# Mutating an antibody against carboxymuconolactone decarboxylase

The antibody Fv studied here covers a largely helical surface of bacterial carboxymuconolactone decarboxylase, along with the loop at the target's C-terminus. All structures and outcomes are computed by a predictive model, not measured in an assay.

Target sequence: MFDRFEKGLEQRKATLGADYVEANLAKADDFNRPFQEAMTEWCWGFGWGDEAIDAPTRSLMNLAMIGALGKMHEWELHCKGALRNGVTKEQIRAACHIVAIYAGVPAGVDCFRSARKVLEEAGEL

Starting design: VH: EVQLVESGGGLVQPGGSLRLSCAASGFKLKFYIISWVRQAPGKGLEWVASIYPPKKKIDYADSVKGRFTISADTSKNTAYLQMNSLRAEDTAVYYCARSEQFFNKIDLWGQGTLVTVSS VL: DIQMTQSPSSLSASVGDRVTITCRASQDIERKLAWYQQKPGKAPKLLIYSASFLQSGVPSRFSGSGSGTDFTLTISSLQPEDFATYYCQQTRIDPFTFGQGTKVEIK

Backbone model:
Amino acid sequence: MFDRFEKGLEQRKATLGADYVEANLAKADDFNRPFQEAMTEWCWGFGWGDEAIDAPTRSLMNLAMIGALGKMHEWELHCKGALRNGVTKEQIRAACHIVAIYAGVPAGVDCFRSARKVLEEAGEL
Amino acid sequence: EVQLVESGGGLVQPGGSLRLSCAASGFKLKFYIISWVRQAPGKGLEWVASIYPPKKKIDYADSVKGRFTISADTSKNTAYLQMNSLRAEDTAVYYCARSEQFFNKIDLWGQGTLVTVSS
Amino acid sequence: DIQMTQSPSSLSASVGDRVTITCRASQDIERKLAWYQQKPGKAPKLLIYSASFLQSGVPSRFSGSGSGTDFTLTISSLQPEDFATYYCQQTRIDPFTFGQGTKVEIK
């Protein structure tokens, strides 16, 4: 799909924040630019562009998977993205519970800690 | 450099019209809420109108509803405020402002453009 | 619309003083409140968002607190450059209305 990159870039900015994404792309160099471009096209264009699952639901799925993997820097970015996509704090709490149940209580505790940080900054707690 | 630049202010008679422009540079305005906030001489800040282009969401203050129209041309990275049926109480400095939807904080202001409604 | 009421409308203080400005919302706005500083002839500048979070580049002598309907901006040790008018803005429900402002002057 020859326009998948542009669709991916728009979705990435809409989810993670335009300022954040533009800063990351501005820092890209010869070493990591191919990865940045491939991720934008495949993750954000192909994956997030698939309308079978809407953006709020995809955000919740990502929070569960990233939380289970323990990737907490990415988790905080996607927690903010979930709020941008209309996910509520109650739904974020439910996602943290799912991580605790299926990936273990320590992973769930990490998710709750990161969720509190993000929600407090957003004025939701 | 990230900035907003207003233009189109000036002197106009009551009942007249003006169109204000807000040119964005260094970022794409289509990802942000763009607002007009005005300040009458010696007075406080008054929100006037806002537009969020992705959802085509437009809101107006009651004091300007029916007279003012906010719009955006994302291809030109510019927002507009069409002001019709101007009154003396519309005299103010008009600021263009940017907010990110998640935080709803205004993190970028233009320098303002003066609109004077006087005979 | 949510009405935002600031007090006092003006105050005079000396350099080094602790200054407190309050803002009351006509209904619950959670912690969705911002504070702005405006100097004469200039555009406003964001100080605080989400009631208590300091915007990048703002001196730590500025702080905010509160939730629900009652909010406070505090300047712990007033500096000469803090002469300005301060505005609160609720950011929960469109339209995001401003308080009427508080002017801070040096004695």
């Amino acid at each position: 799909m020859f326009d998948r990159f542009e669709k991916g870039l728009e979705q990435r900015k809409a989810t993670l924040g335009a300022d954040y994404v533009e800063a990351n792309l501005a820092k890209a160099d010869d070493f990591n630019r191919p990865f940045q471009e491939a991720m934008t096209e495949w993750c954000w264009g192909f994956g997030w562009g698939d309308e079978a699952i809407d953006a709020p639901t995809r955000s919740l799925m990502n929070l569960a998977m990233i939380g289970a993997l323990g990737k907490m820097h990415e988790w905080e970015l996607h927690c903010k993205g979930a709020l941008r996509n209309g996910v509520t704090k109650e739904q974020i709490r439910a996602a943290c519970h799912i991580v605790a149940i299926y990936a273990g209580v320590p992973a769930g505790v990490d998710c709750f800690r990161s969720a509190r940080k993000v929600l407090e900054e957003a004025g939701e707690l | 450099e990230v900035q907003l630049v207003e233009s189109g202010g000036g002197l106009v008679q009551p009942g007249g019209s003006l169109r204000l422009s807000c040119a964005a540079s260094g970022f794409k305005l289509k990802f942000y809420i763009i607002s007009w906030v005005r300040q009458a001489p010696g007075k406080g800040l008054e929100w006037v109108a806002s537009i969020y282009p992705p959802k085509k969401k437009i809101d107006y203050a009651d004091s300007v509803k029916g007279r003012f129209t906010i719009s955006a041309d994302t291809s030109k990275n510019t927002a507009y405020l069409q002001m019709n049926s101007l009154r003396a109480e519309d005299t103010a400095v008009y600021y263009c402002a940017r907010s990110e939807q998640f935080f709803n904080k205004i993190d970028l202001w233009g320098q303002g453009t003066l609109v004077t409604v006087s005979s | 619309d949510i009405q935002m009421t600031q007090s006092p409308s003006s105050l005079s203080a000396s350099v080094g003083d602790r200054v407190t400005i309050t803002c009351r919302a006509s209904q619950d706005i959670e912690r969705k409140l911002a504070w702005y500083q405006q100097k004469p002839g200039k555009a406003p500048k964001l100080l605080i968002y989400s009631a208590s979070f300091l915007q990048s580049g703002v001196p730590s002598r500025f702080s905010g607190s509160g939730s629900g309907t009652d909010f406070t901006l505090t300047i712990s040790s007033l500096q000469p450059e803090d002469f300005a008018t301060y505005y609160c803005q609720q950011t929960r429900i469109d339209p995001f209305t401003f308080g009427q402002g508080t002017k801070v002057e040096i004695k």

H: and L: mark the antibody's heavy and light chains, each numbered sequentially, and target residues have no prefix. Each mutant is built on and compared with the running best, initially the starting design.

## H:Y32Q + L:F53L

What does H:Y32Q + L:F53L do to predicted target engagement? It weakens it greatly. H:Y32 lies against A18 and hydrogen-bonds to D19, while L:F53 rests on E120 and E121. The mutant cannot be placed reliably, so lost aromatic surface is only a possible cause.

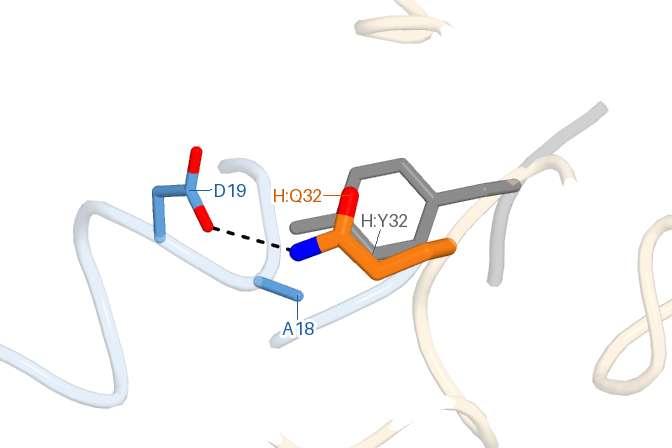
H:Y32Q beside A18 and D19, with the old side chain gray, the new one orange and target residues blue. Each close-up shows one of several predicted models, with close polar atoms joined by dashes; the discussion ignores those that don't recur across predictions.

## H:E100Y + L:Y49N

How would you characterise binding after H:E100Y + L:Y49N? It is predicted to be severely impaired. H:E100 forms a salt bridge with R84, and L:Y49 touches and hydrogen-bonds to E121. No dependable pose emerges, perhaps because tyrosine lacks the charge and asparagine the reach.

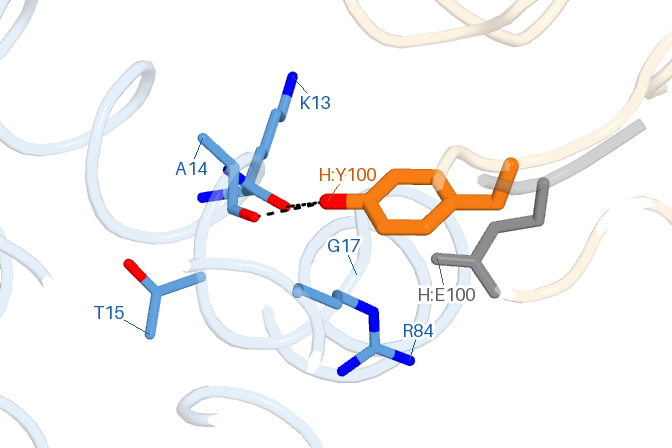
H:E100Y with K13, A14 and R84.

## H:Y32F + L:Y49W

Is H:Y32F + L:Y49W expected to bind less well than the running best? Yes, far less well. Both mutations remove tyrosines that hydrogen-bond to target acids, D19 and E121. Aromatic rings remain, which suggests a hydroxyl matters, although the mutant's placement is uncertain.

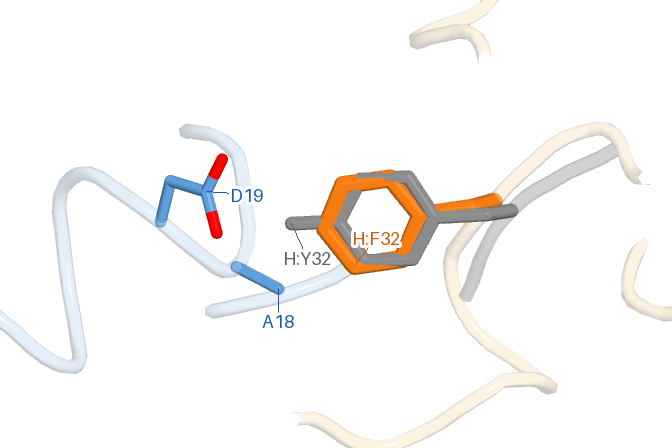
H:Y32F beside A18 and D19.

## L:Y49F + L:F53G

What consequence do you predict for engagement with L:Y49F + L:F53G? Much weaker engagement is expected. L:F49 lacks the hydroxyl for bonding to E121, and glycine removes the ring covering E120 and E121. Either loss could be responsible, and the new contacts are unresolved.

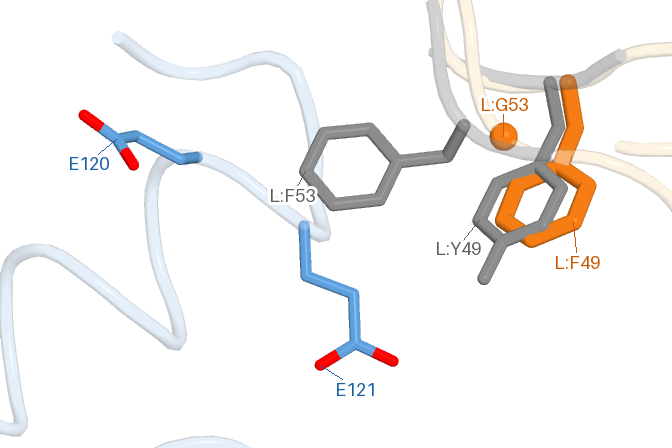
L:Y49F and L:F53G near E120 and E121.

## H:F31T + L:R31Y

What is the binding outcome of H:F31T + L:R31Y? Modelled binding is greatly impaired. H:F31 sits against E10, K13 and A18, while L:R31 touches G123 and hydrogen-bonds to the backbone of E120 and L125. The mutations may disturb both ends of the site, but there is no trustworthy pose to check.

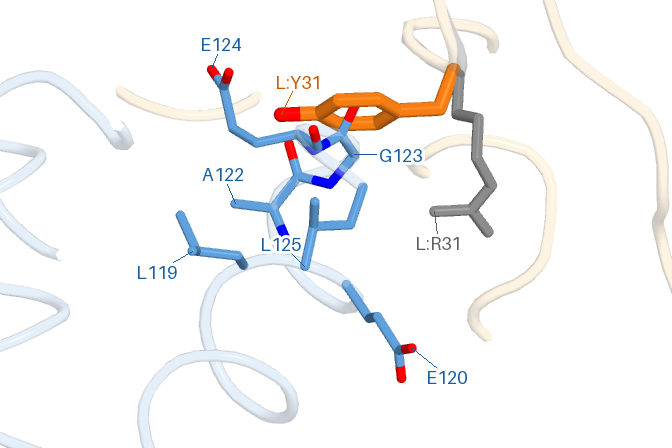
L:R31Y laid onto the earlier design's pose, near E120, G123 and L125.

## L:K32Y + L:Y49M

Does L:K32Y + L:Y49M bind less well than the running best? Yes, much less well in the prediction. Tyrosine cannot reproduce the salt bridge from L:K32 to E124, nor methionine the hydrogen bond from L:Y49 to E121. With the mutant's position unsettled, this explanation is an inference.

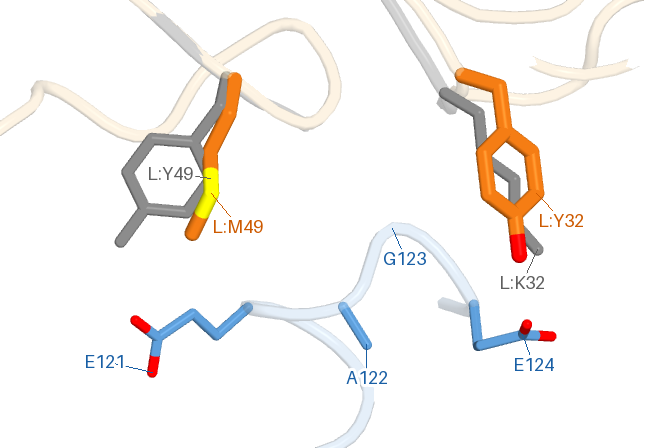
L:K32Y and L:Y49M laid onto the earlier design's pose, near E121 and E124.

## L:K32R

How is L:K32R predicted to affect engagement? Probably very little. Arginine keeps the salt bridge with E124 and also leans on that residue, while H:R98 loses its salt bridge with D19. Either positive side chain seems to serve, and the running best keeps lysine.

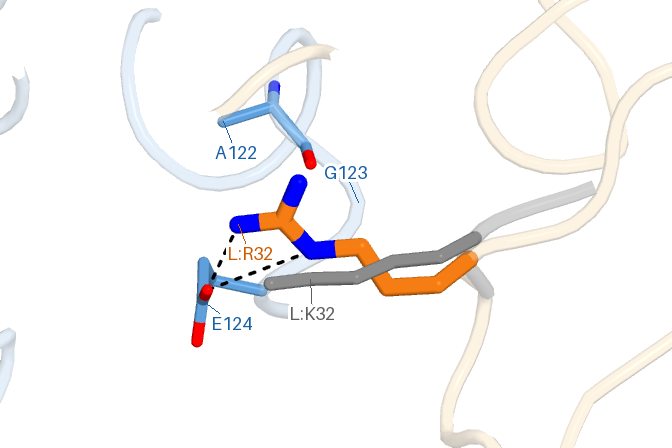
L:K32R beside A122, G123 and E124.

## L:R31Q

How does binding fare with L:R31Q? It is predicted to be impaired. Arginine hydrogen-bonds to the backbone of E120 and L125, whereas the glutamine mutant has no reliable placement. A shorter, neutral side chain plausibly holds the target's tail less effectively.

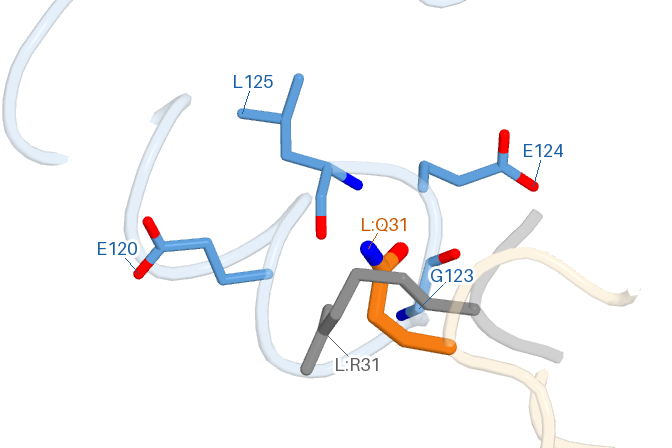
L:R31Q with E120, G123, E124 and L125.

## H:P54V + H:F102Y

Does H:P54V + H:F102Y bind less well than the running best? No, it is predicted to bind better, and both mutations are carried forward. Neither H:P54 nor H:V54 contacts the target consistently here. H:F102 touches K80, L83, R84 and A122, but H:Y102 retains only L83 at this stage. The contacts do not explain the gain.

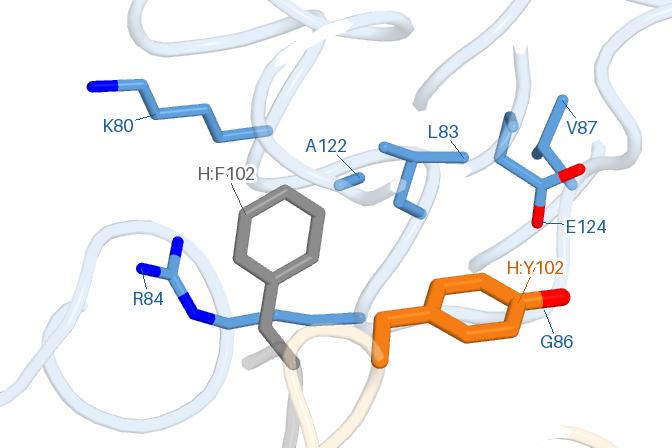
H:F102Y among K80, L83, R84 and A122.

## L:Y49F + L:S50L

What happens to engagement with L:Y49F + L:S50L? It is predicted to fall sharply. L:Y49 hydrogen-bonds to E121, and the small L:S50 to the backbone of E121 and G123. Both hydroxyls disappear and leucine may crowd the backbone, though the modelled complex is too uncertain to show this.

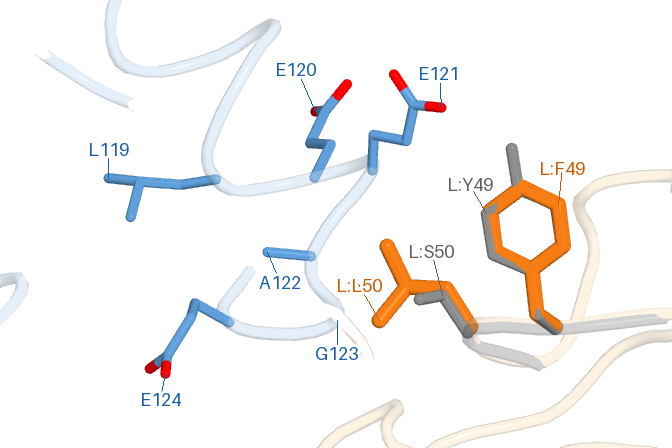
L:Y49F and L:S50L laid onto the earlier design's pose, near E121 and G123.

## H:K55R

How would you describe binding after H:K55R? Predicted binding improves, and the mutation is kept. Lysine only grazes R84 and N85, whereas arginine hydrogen-bonds to N85 and to the backbone of A14 and R84. Its longer reach and broad guanidinium group probably make these bonds possible.

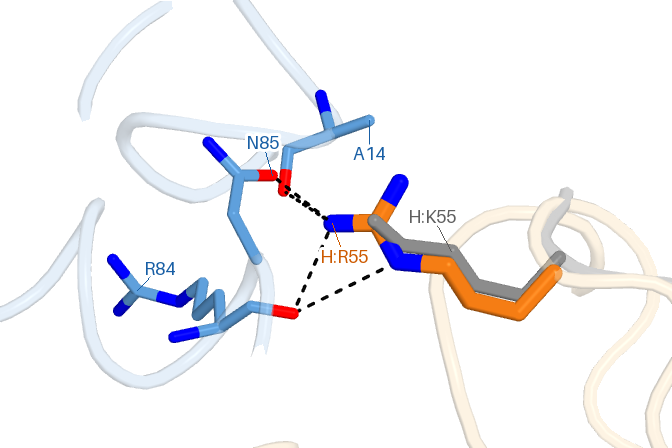
H:K55R with A14, R84 and N85.

## L:E30L + L:F53Y

Is L:E30L + L:F53Y expected to bind less well than the running best? No, better, and both mutations stay. L:E30 holds a negative charge near the acidic E124, and leucine replaces that with a packing contact. L:Y53 covers E120 and E121 as phenylalanine does, while L:Y49 loses its packing against E121. Relief of repulsion is a plausible reason, but neither mutation is tested alone.

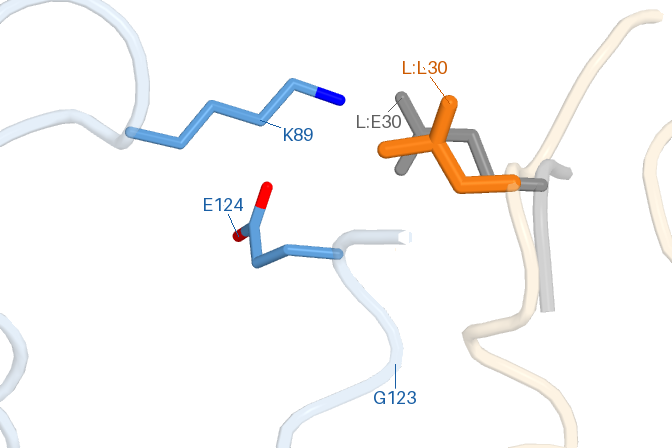
L:E30L near K89, G123 and E124.

## H:F103L + H:N104K

What is the predicted consequence of H:F103L + H:N104K for engagement? It strengthens, and this mutant becomes the running best. H:F103 touches E121, while leucine reaches A122 as well. Neither H:N104 nor H:K104 makes a lasting contact, and H:R55 loses its bond to the A14 backbone. Leucine may fit more snugly, or lysine may complement the acidic surface from a distance.

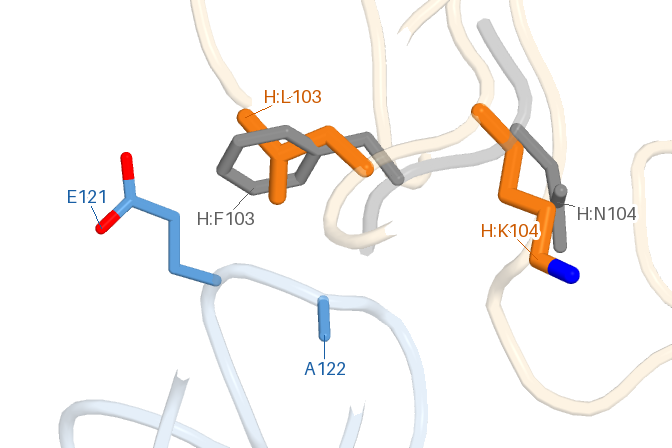
H:F103L and H:N104K with E121 and A122.

## H:E100D + L:K32S

What binding outcome follows H:E100D + L:K32S? Computed binding is impaired. Aspartate preserves the salt bridge with R84, but serine trades the E124 salt bridge and nearby packing for hydrogen bonds to the G123 backbone. Elsewhere, E121 bonds to H:Y102 instead of L:Y49, and L:R92 approaches the similarly charged K89. Losing the charge pair with E124 may contribute.

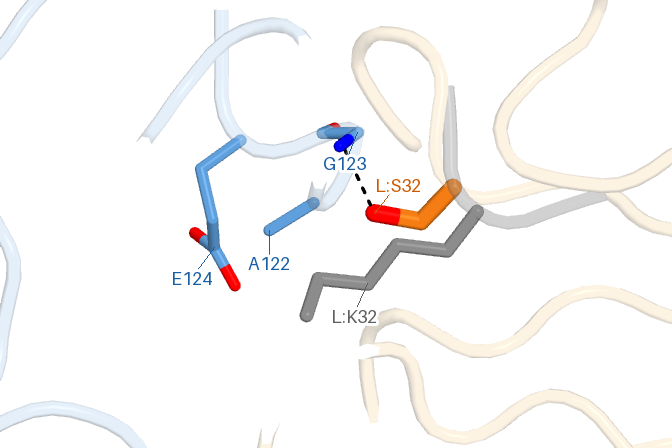
L:K32S beside A122, G123 and E124.

## H:R55Y + L:Y49W

Does H:R55Y + L:Y49W bind less well than the running best? Yes, according to the prediction. H:Y55 keeps the hydrogen bond to N85 and adds one to the R84 backbone, which arginine no longer makes by this stage. L:W49 rests against E121 without tyrosine's hydrogen bond, although H:Y102 gains one to E121. The cost may lie in the missing light-chain hydroxyl or the lost arginine charge.

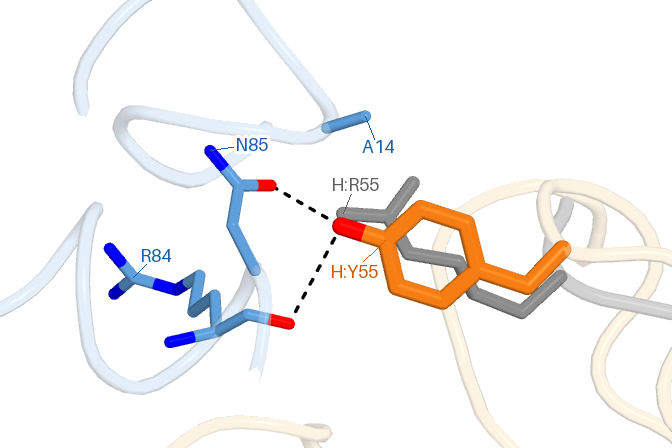
H:R55Y with A14, R84 and N85.

## H:F31L + L:K32L

How should H:F31L + L:K32L affect engagement? Weaker engagement is predicted. H:L31 still touches K13 and A14 but gives up E10 and A18, and L:L32 keeps G123 but loses E124 and its salt bridge. Among other shifts, the hydrogen bonds from H:Y32 to D19 and from H:Y102 to the V118 backbone disappear. Reduced coverage and lost charge could both matter.

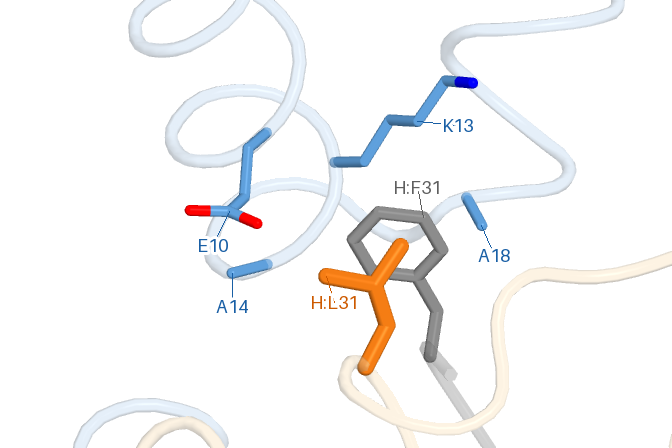
H:F31L among E10, K13, A14 and A18.

## The resulting design

The overall best carries H:P54V + H:K55R + H:F102Y + H:F103L + H:N104K + L:E30L + L:F53Y. Its interface is confidently modelled, and it is predicted to bind far better than the starting design.

Final design: VH: EVQLVESGGGLVQPGGSLRLSCAASGFKLKFYIISWVRQAPGKGLEWVASIYPVRKKIDYADSVKGRFTISADTSKNTAYLQMNSLRAEDTAVYYCARSEQYLKKIDLWGQGTLVTVSS VL: DIQMTQSPSSLSASVGDRVTITCRASQDILRKLAWYQQKPGKAPKLLIYSASYLQSGVPSRFSGSGSGTDFTLTISSLQPEDFATYYCQQTRIDPFTFGQGTKVEIK

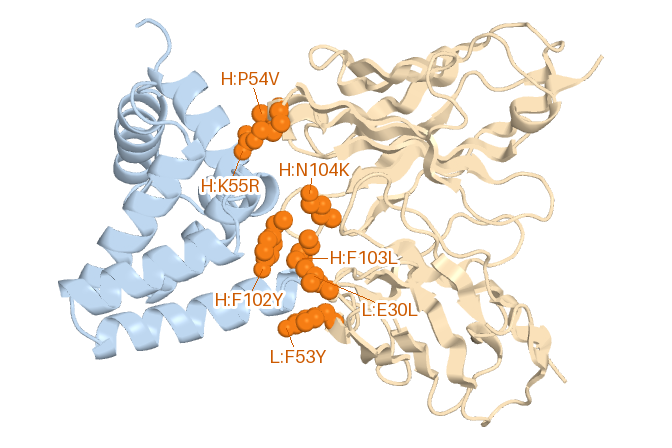
The final complex, with the target pale blue, the binder pale orange and side chains that differ from the start as orange spheres.

## What this target wants from a binder

At the acidic C-terminal stretch, the predictions favor positive charges and hydrogen-bond donors: L:R31 for the backbone, lysine or arginine at L:32 for E124, and the hydroxyls of L:Y49 and L:S50 around E121 and G123. An aromatic ring at L:53 and leucine at H:103 supply packing.

On the N-terminal helices, the favored design sets aromatic H:F31 and H:Y32 against the surface, with H:V54 on A14 and H:K30 paired with E10. In the middle, H:E100 pairs with R84, H:R55 bonds to N85, and H:Y102 lies among K80, L83, R84, V118 and A122.

The predictions argue against glutamine at L:31. More tentatively, since these mutations come in pairs, they disfavor an acid at L:30, a neutral residue at L:32, bulk at L:50, and replacing L:Y49, H:F31 or H:Y32.